Q: What is the target, and where does the binder sit on it? These are the starting sequences.

Target: MHKAIVIRNAIISSLEPLETAGTVKEITKGARHSHDYPSISVLIGPDDVANKNSAFINWELTVYTDITISSTDEDVDALAQNVRKEIHKALMADYTLGLDFVTEIDPIGQQEPKRSDDSDLYNSVTSVAWLVKYRTNVADPSL

Starting binder: SELVRRLREISRRLSELDREFKRTGRLDFEEFERLNKEFVAVYRRLMREDPELAVELWNAALDIAEERDYDGLPPYLVLDEAWRRIQQ

Modelled complex:
Amino acid sequence: MHKAIVIRNAIISSLEPLETAGTVKEITKGARHSHDYPSISVLIGPDDVANKNSAFINWELTVYTDITISSTDEDVDALAQNVRKEIHKALMADYTLGLDFVTEIDPIGQQEPKRSDDSDLYNSVTSVAWLVKYRTNVADPSL
Amino acid sequence: SELVRRLREISRRLSELDREFKRTGRLDFEEFERLNKEFVAVYRRLMREDPELAVELWNAALDIAEERDYDGLPPYLVLDEAWRRIQQ
């Protein structure tokens, strides 16, 4: 299994308590539309090389947690920030994601929210970017 | 989109490096690193400007890499096929 997929699955597992606690209604992978809100989508981006030595390559993988809000409450930014706070707490509680090839996950920042209105519902998607540092053996580099 | 065209161009160049590495055991690591970092920068820009397309394209590349069951085939190498797939 590609290391990026293993990392995505570990992130989803780390966020499962947010669904259990009712902080979000649904956690999904990919760009598939959720049916229940608030929701989190865990999206894998590309990686690049941070550095290498004679034994291994240290990679940085871009990952996004997209927070989708659809609410009668007009302050969707406050709702999204509450979810973002809970995501941050969950991921930082185990910043290696329980994976022996992962060094750490770090926040990169939030992208500008995308908003729309729909009758009596206020909608937003807030994309929060993360950097996952992991390593591979130099003798078998992943391209 | 211009960003997608650039991603596909970088992907083709990375594919050339991968083929050379597999044929000779030699990798121009400076060029690989430069292209790889540029790919990520362009992708992050695509994610800001057209996030739905960015996600769709990269997920298609991930799907193709898994379907080919190549040991460690990176999704970077299949962006042309990924693009064709999402255009239908």
């Amino acid at each position: 299994m590609h290391k990026a997929i293993v990392i995505r699955n570990a992130i989803i597992s780390s966020l499962e308590p947010l669904e259990t606690a009712g902080t979000v209604k649904e956690i999904t992978k990919g760009a598939r539309h959720s049916h229940d809100y608030p929701s989190i989508s865990v999206l894998i981006g590309p990686d690049d090389v941070a550095n290498k030595n004679s034994a291994f390559i240290n990679w940085e993988l871009t990952v996004y947690t997209d927070i989708t809000i659809s609410s009668t409450d007009e302050d969707v930014d406050a709702l999204a920030q509450n979810v973002r706070k809970e995501i941050h707490k969950a991921l930082m509680a185990d910043y290696t994601l329980g994976l022996d090839f992962v060094t750490e996950i770090d926040p990169i920042g939030q992208q500008e929210p995308k908003r729309s209105d729909d009758s009596d519902l206020y909608n937003s998607v807030t994309s929060v970017a993360w950097l996952v540092k992991y390593r591979t053996n130099v003798a078998d580099p992943s391209l | 989109s211009e960003l997608v065209r650039r991603l596909r161009e970088i992907s083709r160049r990375l594919s050339e490096l991968d083929r050379e590495f597999k044929r000779t055991g030699r990798l121009d690591f400076e060029e690989f690193e430069r292209l790889n970092k540029e790919f990520v920068a362009v992708y992050r820009r695509l994610m800001r400007e057209d996030p739905e397309l960015a996600v769709e394209l990269w997920n298609a590349a991930l799907d193709i890499a898994e379907e080919r069951d190549y040991d460690g085939l990176p999704p970077y190498l299949v962006l042309d096929e990924a693009w064709r797939r999402i255009q239908q």

A: The target is a tail completion protein. The binder, a helical miniprotein of 88 residues, lies mainly along target residues L43 to V49, where a short loop containing P46 joins two strands. Its second and third helices supply most of the contact. Every structure and every effect on binding described here comes from computation, not from measurement.

Q: Taking that binder as the baseline, what do the swaps F32->L and Y76->R do?

A: The candidate comes out far behind in the prediction. In the baseline, F32 on helix 2 rests against target V49, W59 and L143, while Y76 on helix 4 covers target P46 and hydrogen-bonds to target D47. The candidate cannot be placed reliably. Losing aromatic surface is a plausible cause, but neither swap can be blamed alone.

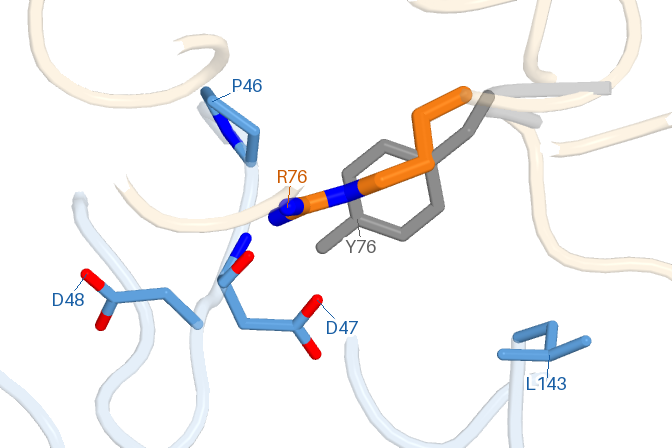
Y76->R is overlaid on the earlier pose, with the old side chain gray, the new one orange, and target P46, D47, D48 and L143 blue. Throughout, dashed lines are the polar contacts of just the one model drawn; the text goes by what most predictions agree on, which may be fewer bonds.

Q: What about R44->K, M47->L and W58->R?

A: This falls far behind, with no dependable pose. R44 normally hydrogen-bonds to target T62, and M47 meets target Y64. W58, on helix 3, lies over target G45 and P46 and bonds to the G45 backbone. Trading its flat ring for a flexible, charged chain is the most drastic change, and so the likeliest culprit.

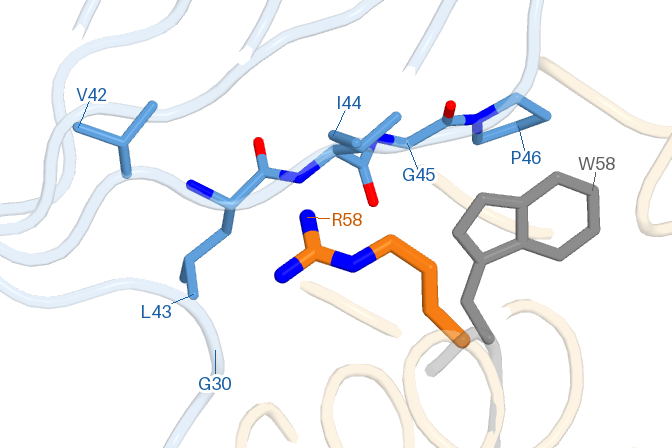
W58->R is laid onto the earlier pose beside target I44, G45 and P46.

Q: And Y43->R with L62->V?

A: The prediction puts it far behind and leaves its position uncertain. Binder Y43 ordinarily leans on target P46, and binder L62 on target I44. Arginine and the shorter valine probably cover these nonpolar partners less well.

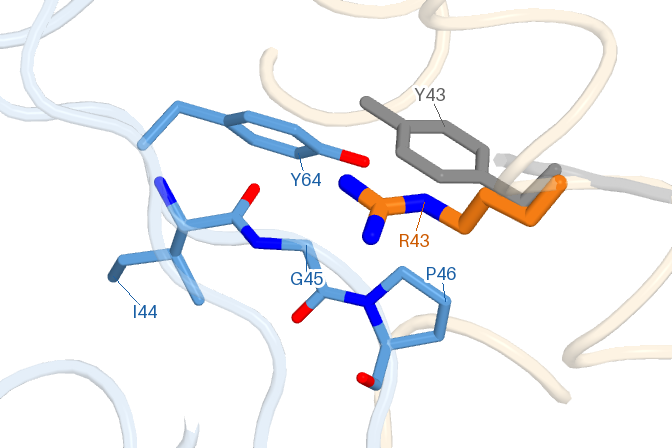
Y43->R is superimposed on the earlier pose near target I44, P46 and Y64.

Q: How do K37->R, E49->D and L73->D fare?

A: They also finish far behind, without a trustworthy pose. Baseline K37 touches target D48 and bonds to the target's V49 backbone, E49 has no lasting contact, and L73 grazes target L143. The first two swaps conserve charge, so suspicion leans toward the acid replacing leucine in the binder's loop.

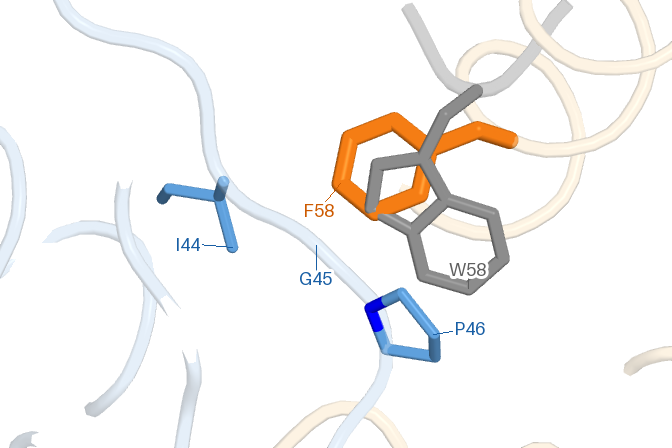
W58->F is shown with target I44, G45 and P46.

Q: Before that candidate in the order comes M47->E, W58->F and P75->W. What is its outcome?

A: It is far behind the starting baseline too, and its placement is unclear. Glutamate puts a charge where M47 meets target Y64, phenylalanine lacks the ring NH that W58 offers target G45, and tryptophan adds bulk at a loop position with no stable contact. Any of these could contribute.

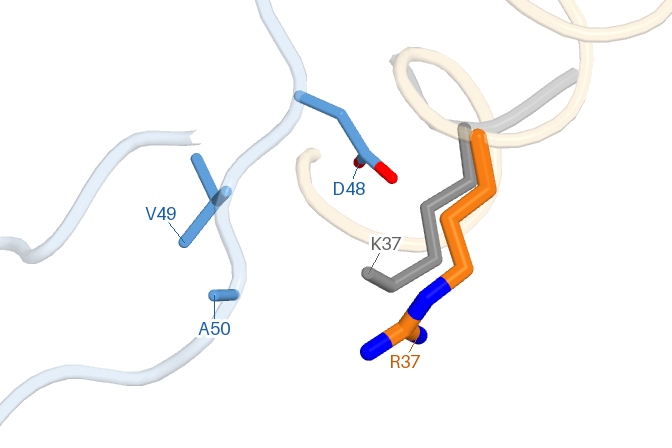
K37->R is shown with target D48, V49 and A50.

Q: What happens with V55->H, A65->L and L77->G?

A: This candidate comes out far ahead in the prediction and becomes the baseline. On helix 3, H55 keeps valine's contact with target L43 and also reaches target Y64. L65 brushes target I5, and position 77 still has no steady partner. The binder shifts, too: R44 gives up target T62, and both K37 and R44 form salt bridges with target D48. Broader packing and charge pairing may explain the gain, though the credit cannot be divided.

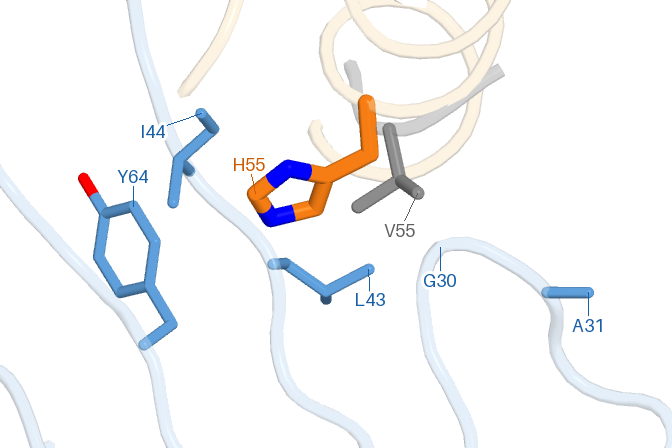
V55->H appears with target L43, I44 and Y64.

Q: What comes of F21->Y, N59->Q, Y70->D and V78->N?

A: They come out ahead, and all are carried forward. The clearest change is on helix 3: N59 touches target G30, whereas the longer Q59 also reaches target L43 and hydrogen-bonds to the target's I44 backbone. That extra reach is a plausible explanation. Binder position 21 stays against target P141, 70 still skims target H2, and 78 has no steady contact.

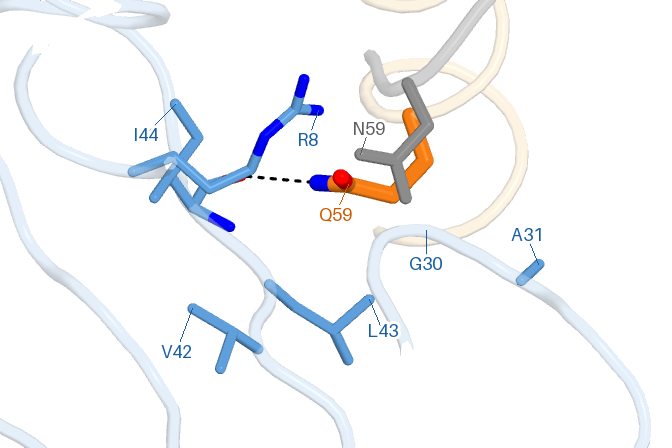
N59->Q is drawn among target G30, L43 and I44.

Q: How about H55->W and Y76->L?

A: The pair lands far behind. W55 keeps target L43 and Y64 and adds target I44 and G45, while L76 only grazes target H2, which Y76 rests against in this baseline. More contact need not mean a better fit: tryptophan may crowd the site, or the missing tyrosine may be the cost.

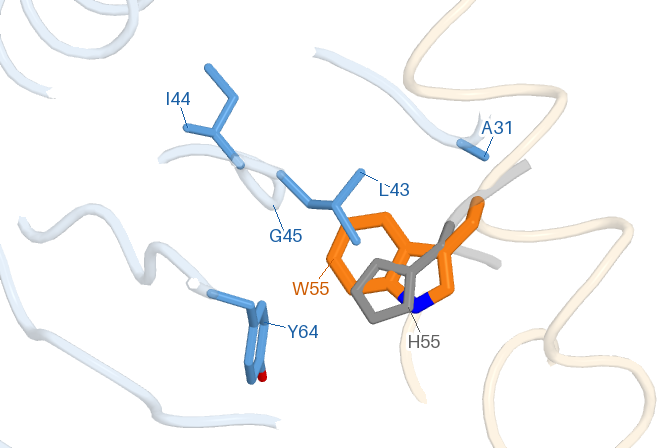
H55->W is shown against target L43, I44, G45 and Y64.

Q: What do K37->I and R44->L do?

A: They put the candidate far behind in the prediction. Neither nonpolar side chain holds on to the target, so the salt bridges to target D48 and the bond to the target's V49 backbone disappear. Binder H55 also loses its packing, and Q59 leaves target G30. Charge pairing on helix 2 may therefore help keep helix 3 seated.

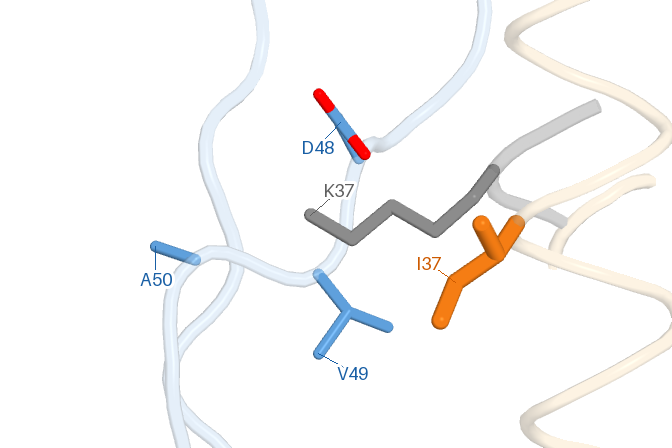
K37->I appears beside target D48, V49 and A50.

Q: And S11->A with Y21->F?

A: This one comes out ahead and is the new baseline. Both swaps are on helix 1. Position 11 has no steady contact either way, and the restored F21 meets target P141 as tyrosine does. Elsewhere, binder L73 gains a backbone hydrogen bond to target H2. Alanine may favor the helix, but the swapped residues' own contacts do not explain the gain.

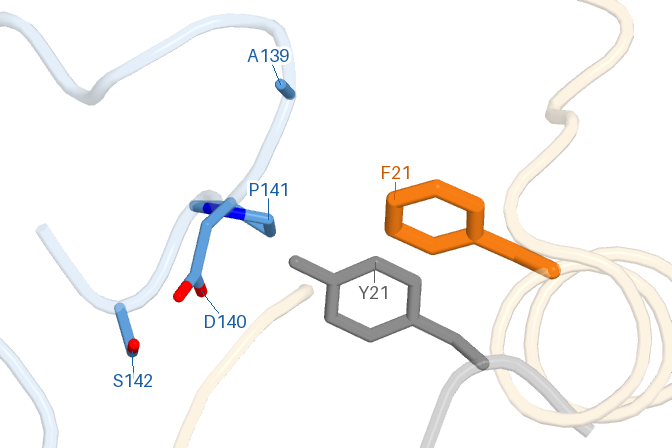
Y21->F is drawn with target A139, D140, P141 and S142.

Q: Where do H55->V, D71->S and Y76->F leave things?

A: Behind the baseline. V55 retains target L43 but not Y64, and binder M47 loses that tyrosine too. S71 only brushes target M1, H2 and S142, whereas D71 sits against S142; position 76 remains marginal. The backbone bonds from binder G72 and L73 to target H2 vanish, though D70 gains one. Either uncovering target Y64 or rearranging the loop could be responsible.

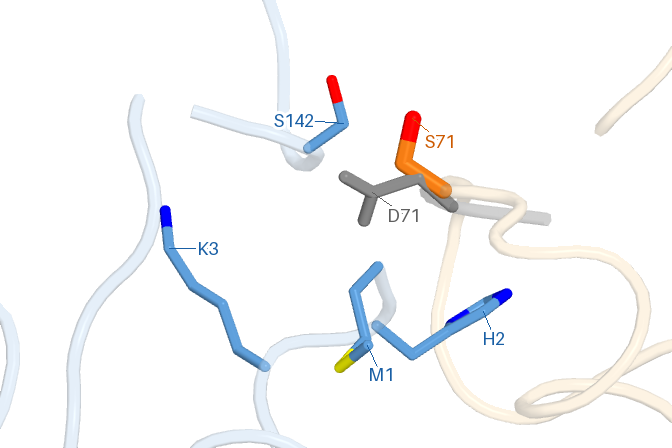
D71->S is shown near target M1, H2 and S142.

Q: What is the result of F29->H, F32->Y and D71->N?

A: The candidate drops far behind, and no reliable pose emerges. In the baseline, F29 lies against target K52 and I57, F32 against target V49 and W59, and D71 against target S142. The phenylalanines cover a largely nonpolar patch, which may tolerate more polar rings poorly.

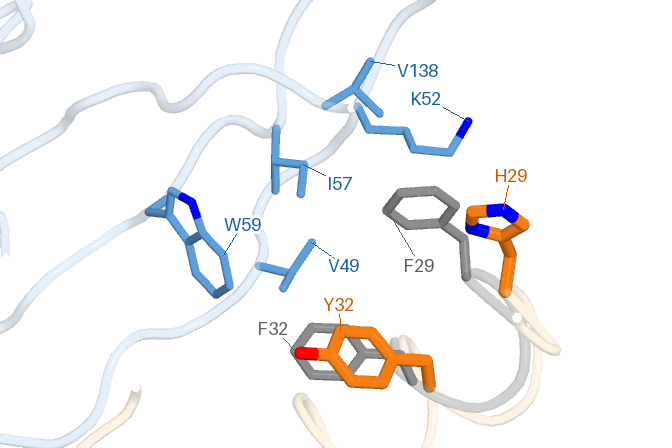
F29->H and F32->Y are overlaid on the earlier pose by target V49, K52, I57 and W59.

Q: What about V40->S, D71->Y and L73->F?

A: These come out far behind. S40 hydrogen-bonds to target D48 in place of valine's packing, while binder K37 loses its links to target D48 and V49. Y71 still meets target S142. F73 keeps the backbone bond to target H2 but loses leucine's contact with target W59 and P141, suggesting that shape matters here as well as hydrophobicity.

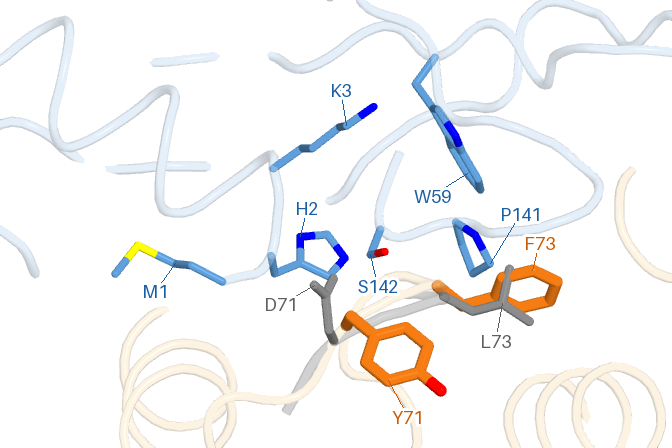
L73->F and D71->Y appear with target H2, W59, P141 and S142.

Q: And if V40->S is paired with K37->G?

A: The prediction is about level, so the baseline stays. Glycine gives up the salt bridge to target D48 and the bond to target V49, while S40 again hydrogen-bonds to D48, perhaps compensating. Binder K37 is thus dispensable in this setting, which points toward the loop swaps as the previous candidate's problem.

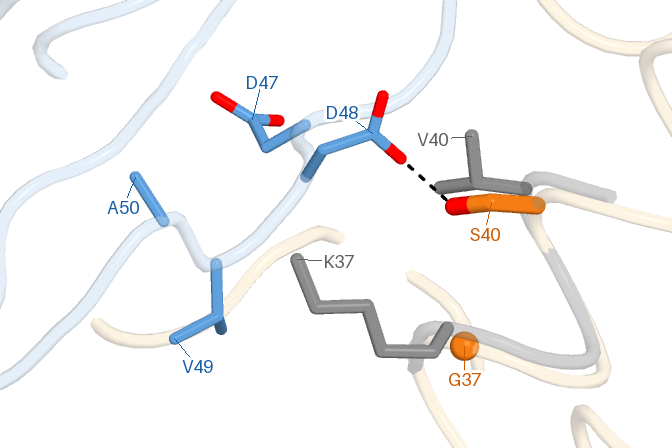
V40->S and K37->G are drawn beside target D47, D48 and V49.

Q: How does W58->F do alongside D69->G?

A: It trails far behind. F58 still covers target G45 and P46 but cannot donate the hydrogen bond to the G45 backbone. G69 loses a faint contact with target M1; binder L62 also leaves target I5, and L73 loses its bond to target H2. Tryptophan's NH looks valuable, although a more flexible loop could contribute.

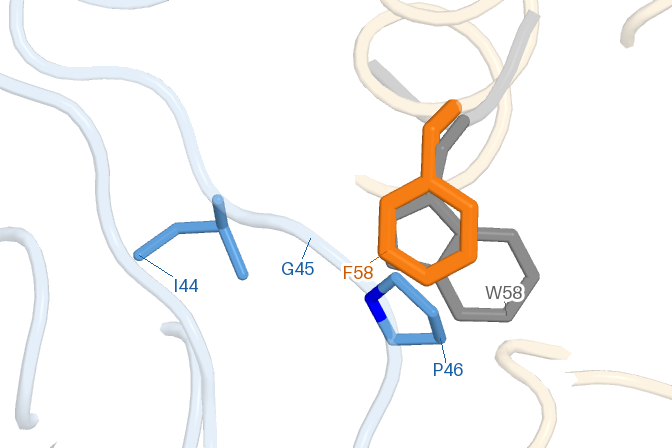
W58->F is shown next to target I44, G45 and P46.

Q: What follows from L53->I, L65->A and G72->S?

A: The candidate comes out behind. Position 53 has no steady contact before or after, and S72 preserves the backbone bond to target H2. A65 merely skims target H2 and I5, whereas leucine packs against H2. That thinner contact may be the cost, or the loop may prefer glycine's backbone freedom.

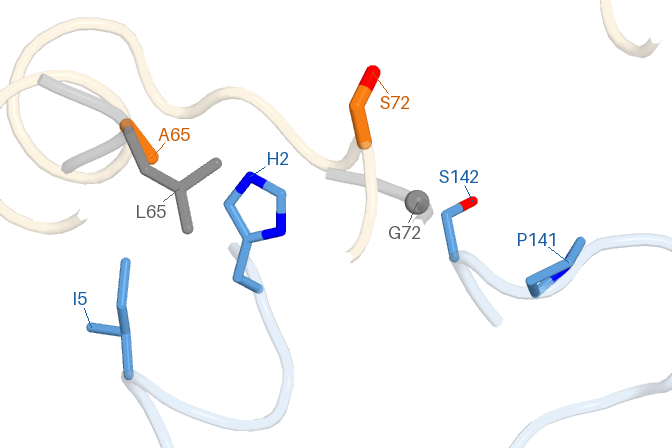
G72->S and L65->A appear near target H2, I5 and P141.

Q: What about E33->K, V40->S, L65->A and G72->N together?

A: The prediction places them far behind. K33 gains a bond to the target's A50 backbone, S40 bonds to target D48, and N72 keeps the backbone bond to target H2. However, A65 loses its contact, binder F29 leaves target I57, and K37 releases target D48 and V49. The new polar bonds apparently do not offset the combined losses.

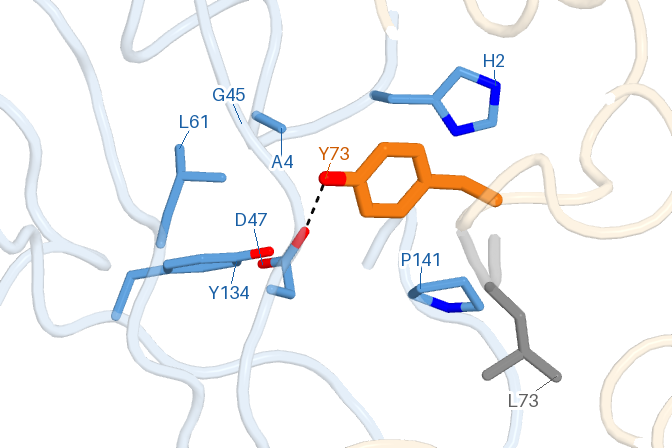
L73->Y is drawn among target H2, A4, D47 and P141.

Q: Just before that one in the order is E66->L with L73->Y. How does it compare?

A: It comes out far behind the same baseline. E66, on helix 3, touches target I5 and forms salt bridges with target R8 and K29; leucine keeps none of this. Y73 abandons target W59 and P141 to lie against target H2, A4 and D47, bonding to D47. Binder F21, F29 and N36 lose packing as well. Both the missing charge and the rearranged loop contacts are plausible causes.

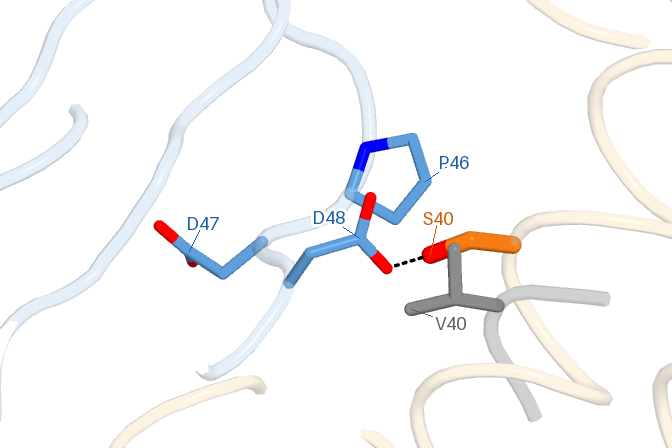
V40->S is shown with target P46, D47 and D48.

Q: And Y43->V, R44->V and L65->I?

A: They end up far behind, with no dependable pose. The swaps remove the binder's ring against target P46 and its arginine paired with target D48, and reshape the contact with target H2. Valine and isoleucine also branch close to the backbone, which may suit these helices poorly.

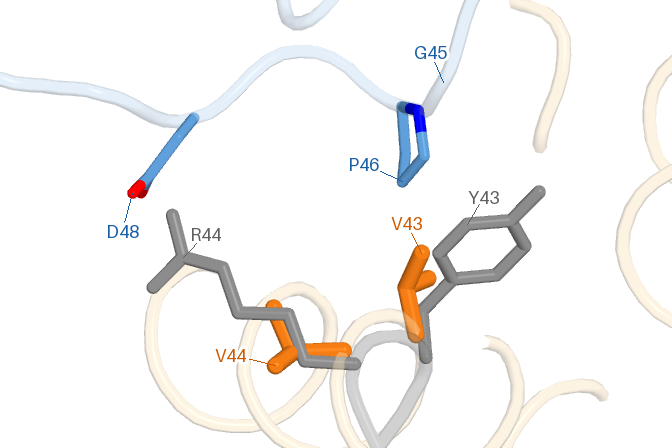
Y43->V and R44->V are laid onto the earlier pose near target G45, P46 and D48.

Q: Which design is best overall?

A: The baseline carrying S11->A, V55->H, N59->Q, A65->L, Y70->D, L77->G and V78->N, with position 21 back to phenylalanine. It comes out far ahead of the start in the prediction, and its modelled interface is confident.

Its sequence is: SELVRRLREIARRLSELDREFKRTGRLDFEEFERLNKEFVAVYRRLMREDPELAHELWQAALDILEERDDDGLPPYGNLDEAWRRIQQ

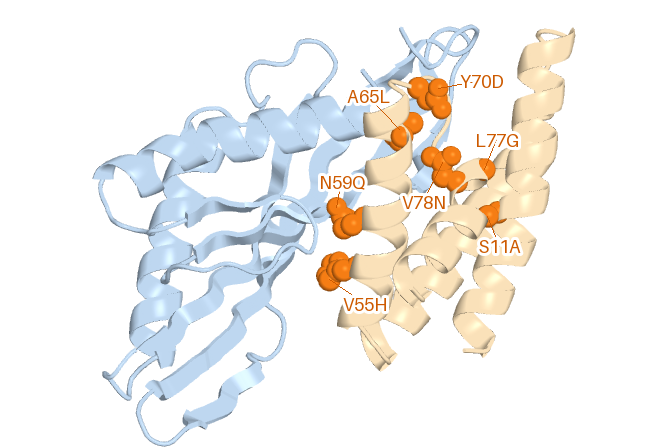
The final complex shows the target in pale blue and the binder in pale orange, with side chains that differ from the start as orange spheres.

Q: So what does this target want from a binder?

A: The predictions favor aromatic cover for target P46, from binder F39, Y43 and W58, and nonpolar rings at binder 29 and 32 for the patch around target V49, I57 and W59. They favor hydrogen bonds to the target's exposed backbone, supplied by binder N36, W58 and Q59, and a modest ring such as H55 spanning target L43 and Y64, with binder M47 alongside.

Charges are best matched: binder R44 and the more replaceable K37 face target D48, and binder E66 faces target R8 and K29. Binder L65 and the backbone at G72 and L73 hold target H2, while the L73 side chain fits against target W59 and P141.

The predictions disfavor shrinking the central aromatics or making them more polar, replacing the salt bridges with nonpolar side chains, and putting tryptophan at binder 55 or a ring or acid at 73. Since the swaps come in groups, each of these preferences remains an inference.